The target is a bacterial DUF721 domain-containing protein: MSFDFVPLHSLLPKIIRKKELEPQFTGALMCHHFRKIVLDLWGEEALSFVCPISFKKGVLHVEVSTSAWAQQLEFKKRFLEEQLSVLCPSHAIQKWFIRINSTLSRPQNPFST

The starting design is a 63-residue minibinder with two helices: SISEDLKILREARKALKKFKKEFKKFAKKNGLENDKEAKEIMEDADFLEVQIEILIEFLKKMQ

Predicted starting complex, target first:
Amino acid sequence: MSFDFVPLHSLLPKIIRKKELEPQFTGALMCHHFRKIVLDLWGEEALSFVCPISFKKGVLHVEVSTSAWAQQLEFKKRFLEEQLSVLCPSHAIQKWFIRINSTLSRPQNPFST
Amino acid sequence: SISEDLKILREARKALKKFKKEFKKFAKKNGLENDKEAKEIMEDADFLEVQIEILIEFLKKMQ
């Protein structure tokens, strides 16, 4: 029973470089990992209240629904940085930009489809 | 071309999803669900799948 990941590990970086997508790809991947850690820490409901917006040039932009959530992030900053450094070792967070957006927790209009 | 890259990535995604499904069955059947090496294989497969999905979405927008 063997599946060889080596061709995929070499192929993906080649496509990313050829299409000049490295910054966008890095940002998307960082946000993906951030969402996974939030899910692990606080459960799926937390994803409605803590939203990674972008990661660019070492700055992680995050929107939170309340000041209480901003405080929760501040308490977990070191843990989040440590976990993300393992998952994305070449892309350290140099600065956080956390913005409160009270509309994040509002339900979407179910009738606007 | 973007179209060729998308075809390759979609085929890789399909093969990886099939591998994950079969490997989960193999691990469950053989009592390896908590085995360190088996977990590492699934983690590597999951990580590759995420990267493929991200790249497919970017390339679709570039068409």

The site runs from the target's N-terminal loop (Met1, Phe3) along a largely hydrophobic helical surface that includes Phe5, Leu8, Leu12, Ile15, Phe25 and Leu29. The binder's second helix provides most of the packing, while its first covers the loop and, through Asp5, forms a salt bridge with target Lys19. All structures and changes in binding described here are computed, not measured. Each trial builds on the best design so far, called the reference.

## Trial 1: I2S/D5W

Predicted binding is assessed for the I2S/D5W variant, and it is weaker than for the reference. Binder Ile2 only grazes target Lys19, whereas Asp5 pairs with its charge, something tryptophan cannot do. Losing that salt bridge is a plausible cost, but the variant cannot be placed reliably on the target, and the substitutions cannot be separated.

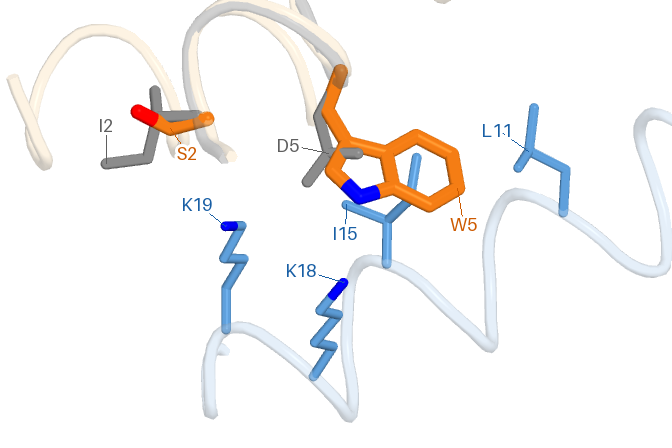
D5W/I2S near target Leu11, Ile15, Lys18 and Lys19, with the variant laid onto the earlier design's pose, old side chains gray, new ones orange and target residues blue. Here and below, any dashes link polar atoms that lie close in one sampled model; the text goes by what most predictions agree on, which may be fewer bonds.

## Trial 2: L16A/F19L/Q51N

Judged against the reference, the L16A/F19L/Q51N variant's predicted hold is looser. In the reference, binder Leu16 and Phe19 cover target Phe3, Phe19 also meets Phe5, and Gln51 lies against Leu12 and Phe25. Every replacement is smaller, so the interface may be left underfilled, though the model offers no dependable arrangement to confirm it.

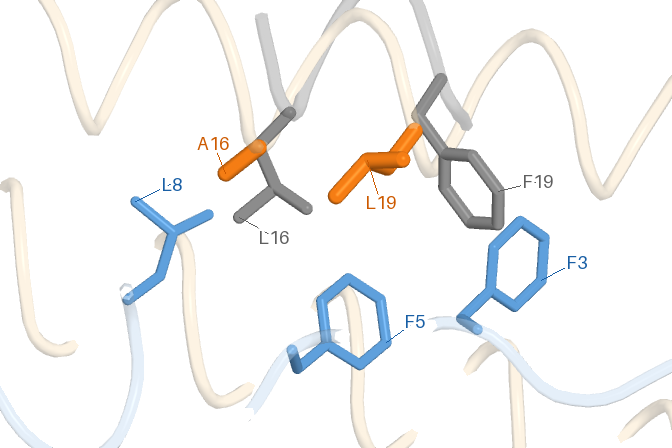
F19L and L16A beside target Phe3, Phe5 and Leu8.

## Trial 3: I2T/F47N

Against the target, I2T/F47N makes for a better binder in the prediction. Binder Thr2 hydrogen-bonds to target Lys19, which isoleucine only brushed. Asp5 adds a salt bridge to target Lys18, and binder Met62 now rests against Lys19. Meanwhile Asn47 gives up the phenylalanine's packing on target Leu29 and His33, and binder Gln51 loses target Leu12.

The richer network around the lysines may outweigh those losses, although neither substitution is tested alone. Both are carried forward in the new reference.

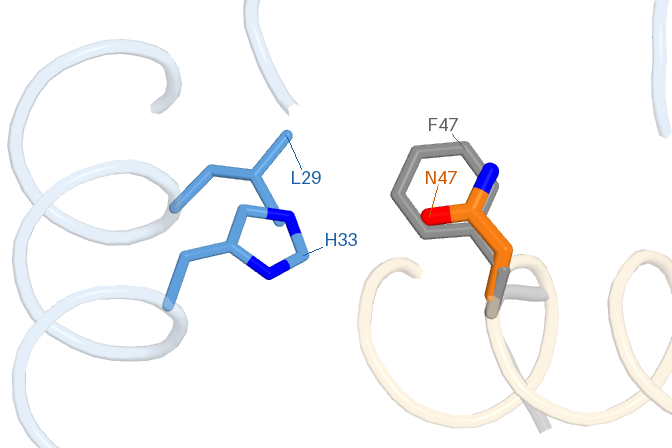
F47N beside target Leu29 and His33.

## Trial 4: A15I/Q51E/L55V

The A15I/Q51E/L55V variant is predicted to bind about as strongly as the reference. Binder position 15 makes no lasting contact as either residue, and Glu51 lies on target Phe25 as the glutamine does. Val55 keeps target Ile16 and trades Ile15 for Leu12 and Phe25. One set of hydrophobic contacts seems to stand in for another, and the reference is unchanged.

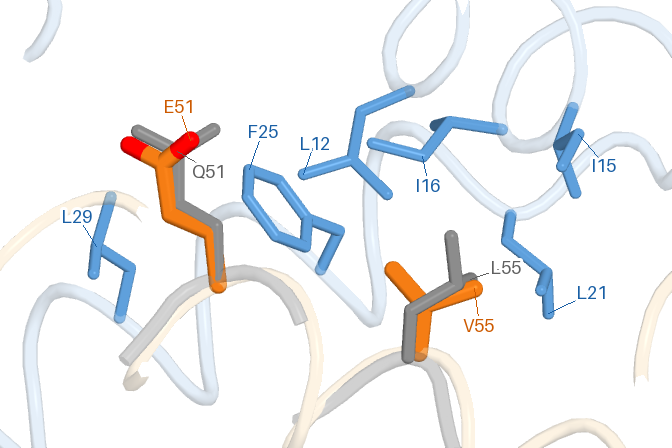
L55V and Q51E among target Leu12, Ile15, Ile16, Leu21, Phe25 and Leu29.

## Trial 5: D5E/L9Y/D44Q

With D5E/L9Y/D44Q, the modelled hold on the target is far looser than the reference's. Binder Asp5 bridges target Lys18 and Lys19 and, with Leu9, covers Ile15, while binder Asp44 sits on target Phe5 and hydrogen-bonds to His9. The substitutions lengthen one acid, enlarge the leucine and neutralize the other acid. Any could disturb the fit, and with no trustworthy pose the cause stays open.

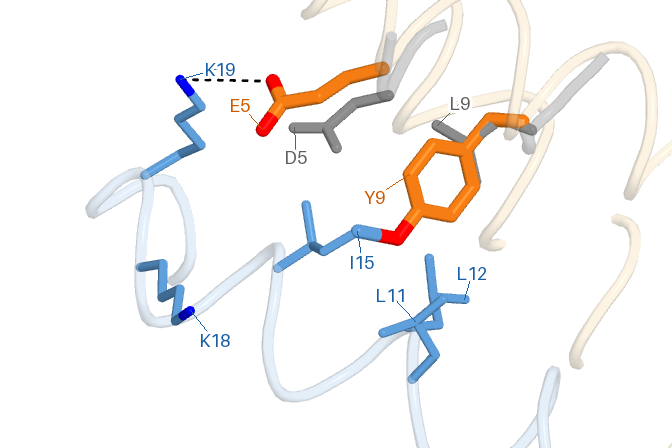
D5E and L9Y near target Leu11, Leu12, Ile15, Lys18 and Lys19.

## Trial 6: A12I

A12I makes for a worse predicted binder. Binder Ala12 scarcely reaches target Leu8, and isoleucine packs against it properly, but binder Asp5 loses its contact with target Ile15. Isoleucine may be a little too large here, shifting the first helix as it fills the gap. The substitution is dropped.

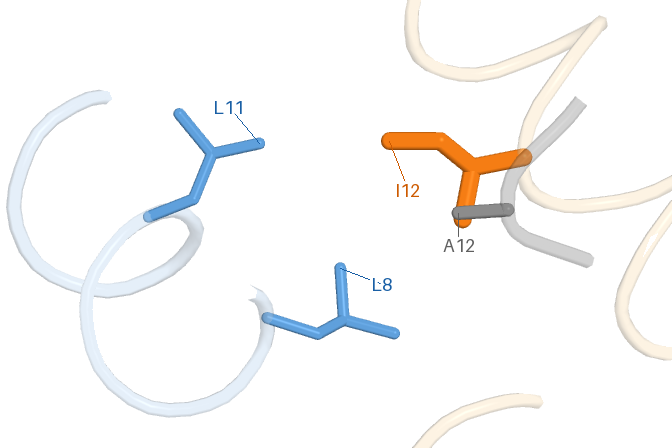
A12I beside target Leu8 and Leu11.

## Trial 7: A45Y/L48F

Binding of the A45Y/L48F variant is computed to be weaker than the reference's. Binder Tyr45 still meets target Phe5, and Phe48 keeps the leucine's partners, Phe5, Leu8 and His9. However, binder Asp44 loses both its packing on Phe5 and its hydrogen bond to His9. The two rings find no new partners and probably crowd the acid away from its own.

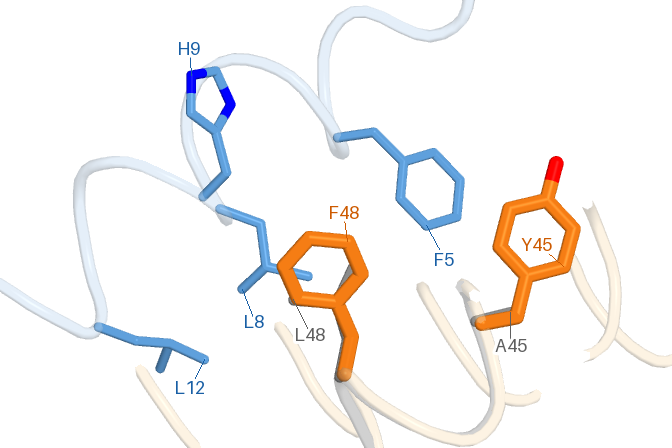
L48F and A45Y beside target Phe5, Leu8, His9 and Leu12.

## Trial 8: V50A

Compared with the reference, the V50A variant's expected hold is neither firmer nor looser. Binder Ala50 still touches target His32, and binder Gln51 regains target Leu12. Valine's extra methyl groups apparently contribute little here, but removing them brings no advantage, so Val50 stays.

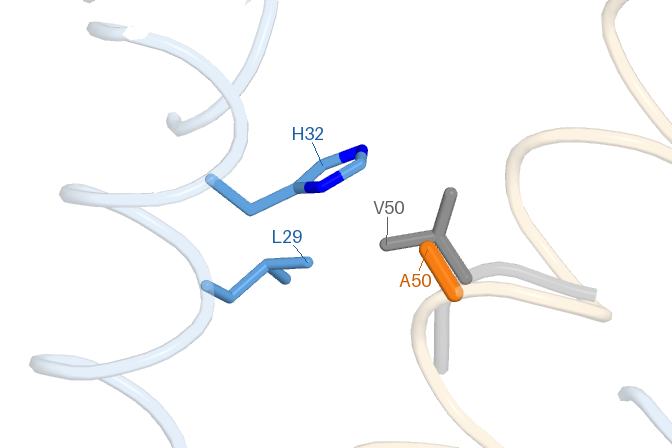
V50A beside target Leu29 and His32.

## Trial 9: I8P/F58Y

I8P/F58Y makes for a far worse binder in the model, with no convincing placement on the target. Binder Ile8 is only just in reach of target Leu11, but it lies within the first helix, where proline removes a backbone hydrogen bond and tends to cause a kink. Binder Phe58 rests on target Gln24 and Ala28, where an added hydroxyl might not fit. Proline is the likelier culprit on chemical grounds alone.

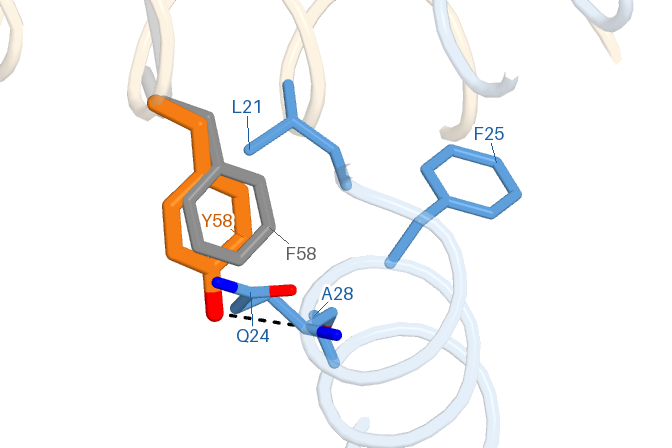
F58Y among target Leu21, Gln24, Phe25 and Ala28.

## Trial 10: E57F

The E57F variant is predicted to bind far more strongly than the reference. Binder Glu57 has no stable partner on the target, whereas phenylalanine packs against Asn109, Phe111 and Ser112 in the target's C-terminal loop. Binder Glu53 and Ile54 also pick up Phe111, and Gln51 again reaches target Leu12.

This single substitution extends the interface to another part of the target. The ring presumably gives Phe111 a nonpolar surface to settle against, which a carboxylate cannot offer. The variant becomes the reference.

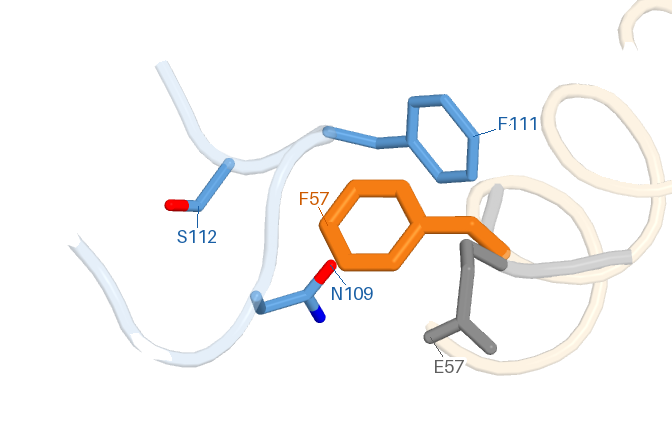
E57F against target Asn109, Phe111 and Ser112.

## Trial 11: S1W/D5L/I54Y

Next to the reference, S1W/D5L/I54Y has a much looser predicted hold, and its position on the target is uncertain. Binder Ser1 is marginal, just skimming target Lys19, but Leu5 cannot replace the aspartate's salt bridges. Binder Ile54 is enclosed by target Phe25, Ala28, Leu29 and Phe111, probably leaving little room for tyrosine. Either lost charge or crowding could account for the result.

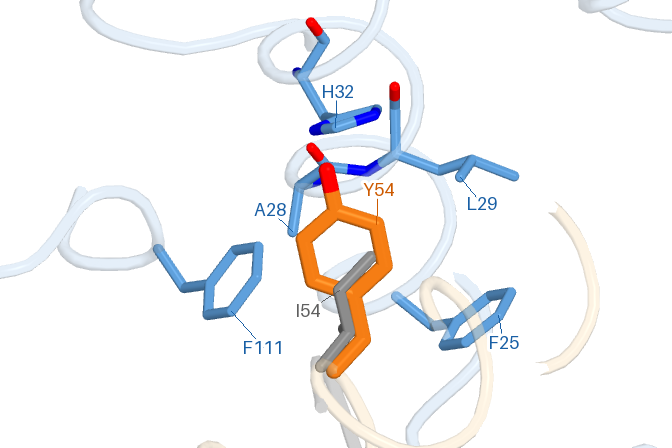
I54Y among target Phe25, Ala28, Leu29, His32 and Phe111, with the variant laid onto the earlier design's pose.

## Trial 12: A15R

A15R leaves the binder essentially unchanged in predicted strength. In the current reference, binder Ala15 lies against target Phe3, while arginine makes only glancing contact with that ring. The position seems peripheral enough to accommodate a long, charged side chain without profiting from it. Ala15 is retained.

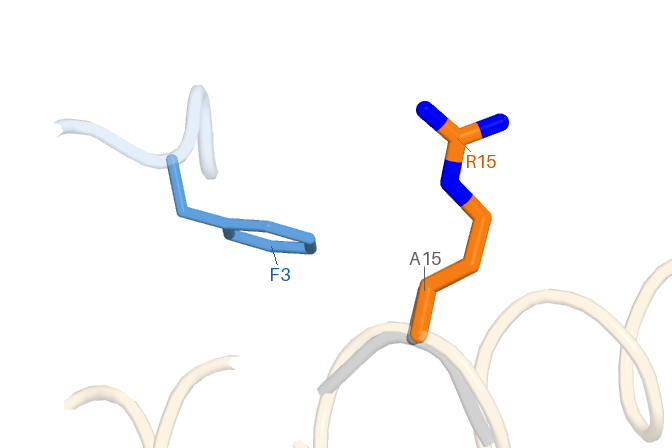
A15R beside target Phe3.

## Trial 13: A12V/F23Y/D44E

For the A12V/F23Y/D44E variant, computed binding is stronger than the reference's. Binder Val12 packs on target Leu8, and being smaller than isoleucine it may do so with less strain. Tyr23 stays on target Met1, and Glu44 preserves both the Phe5 contact and the hydrogen bond to His9.

Elsewhere, binder Phe19 gains target Ser2, while binder Leu16, Gln51 and Ile52 lose target Phe5, Leu12 and Leu8, respectively. These mixed changes do not pin the improvement on any one substitution. All three pass into the new reference.

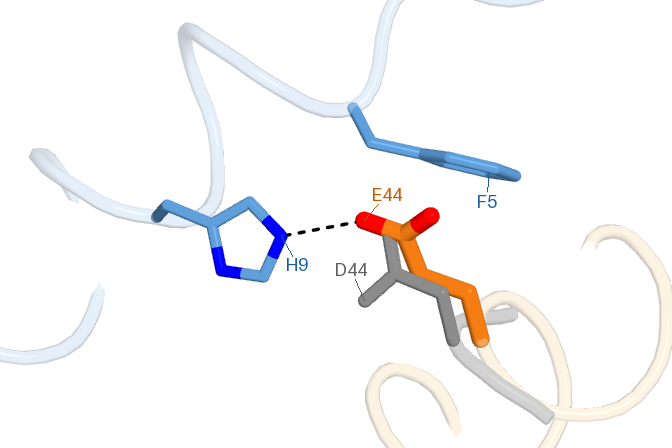
D44E beside target Phe5 and His9.

## Trial 14: L9A/F19Y/V50S

The modelled hold of L9A/F19Y/V50S is far looser than the reference's, and no reliable complex emerges. Alanine shortens the binder side chain that covers target Ile15. Tyr19 brings a hydroxyl to a ring nestled against target Ser2, Phe3 and Phe5, and Ser50 makes the contact at target His32 polar. Since position 50 tolerated alanine, suspicion leans toward the other two, though serine is not cleared.

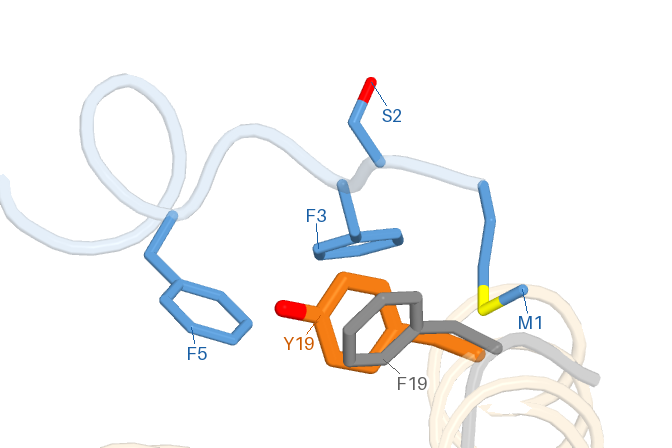
F19Y near target Met1, Ser2, Phe3 and Phe5, with the variant laid onto the earlier design's pose.

## Trial 15: A15I/E44D/F57A

A15I/E44D/F57A makes for a far worse predicted binder. Binder Ala57 loses all the ring's contacts with target Asn109, Phe111 and Ser112. Asp44 keeps target Phe5 and His9, and Ile15 forfeits alanine's faint touch on Phe3. Binder Leu16 shifts from target Phe3 to Phe5, while binder Phe19 loses Ser2 and Ile41 loses Phe5. F57A is not isolated here, but the large gain from E57F makes it the most likely cause.

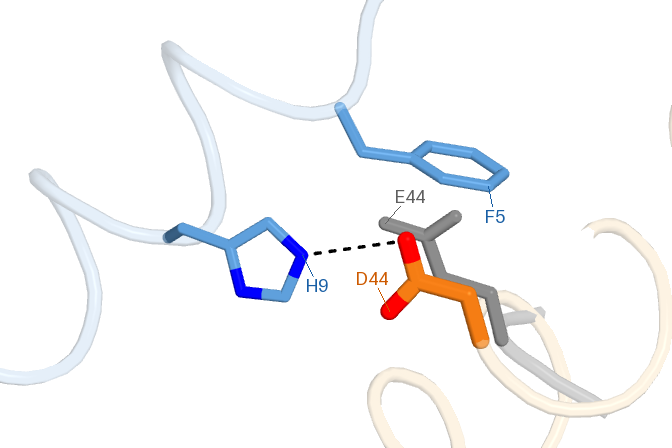
E44D beside target Phe5 and His9.

## Trial 16: I52P

The I52P variant is expected to bind far less strongly than the reference. Binder Ile52 packs on target Leu12 from the middle of the second helix. Proline there probably distorts the helix that carries most of the interface, consistent with the model's failure to settle on a pose.

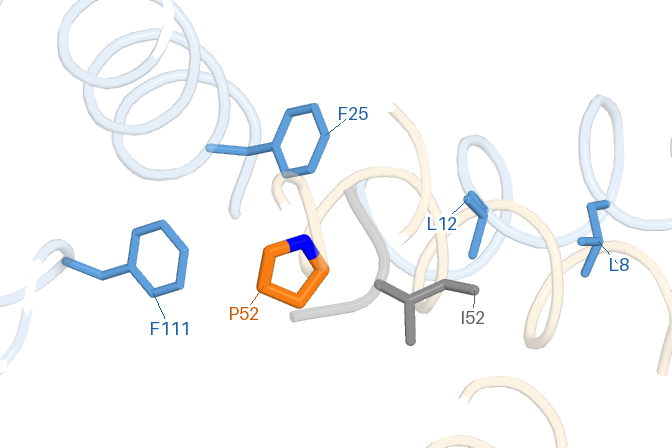
I52P near target Leu8, Leu12, Phe25 and Phe111, with the variant laid onto the earlier design's pose.

## What the target wants

The best design comes from trial 13 and carries I2T/A12V/F23Y/D44E/F47N/E57F. It is predicted to bind far better than the starting design, with a confidently modelled interface: STSEDLKILREVRKALKKFKKEYKKFAKKNGLENDKEAKEIMEEADNLEVQIEILIFFLKKMQ

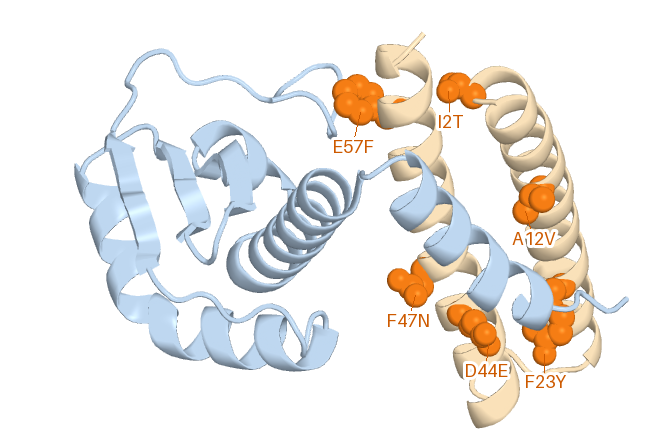
The whole final complex, with the target pale blue, the binder pale orange and the side chains that differ from the start as orange spheres.

The predictions favor a hydrophobic face on the binder's second helix, with Leu48, Ile52, Ile54, Leu55 and Phe58 covering the target's helical surface. The clearest single gain is phenylalanine at binder position 57, against the loop around target Phe111. On the first helix, Leu9 covers target Ile15, and Leu16, Phe19, Tyr23 and Phe26 hold the target's N-terminal loop. Position 12 appears to suit a modest side chain, such as valine, against target Leu8.

The favored designs also keep polar partners at either end of this surface. Binder Thr2 and Asp5 engage the target's lysines, and an aspartate or glutamate at position 44 hydrogen-bonds to target His9. Positions 15 and 50 tolerate some variation, and 47 need not be aromatic.

The predictions argue against proline within the helices and against extra bulk at already occupied sites, such as the 45 and 48 pair. Variants that replace Asp5, Leu9 or Phe19 also consistently fare worse, although those substitutions always come with others, so their individual costs remain uncertain.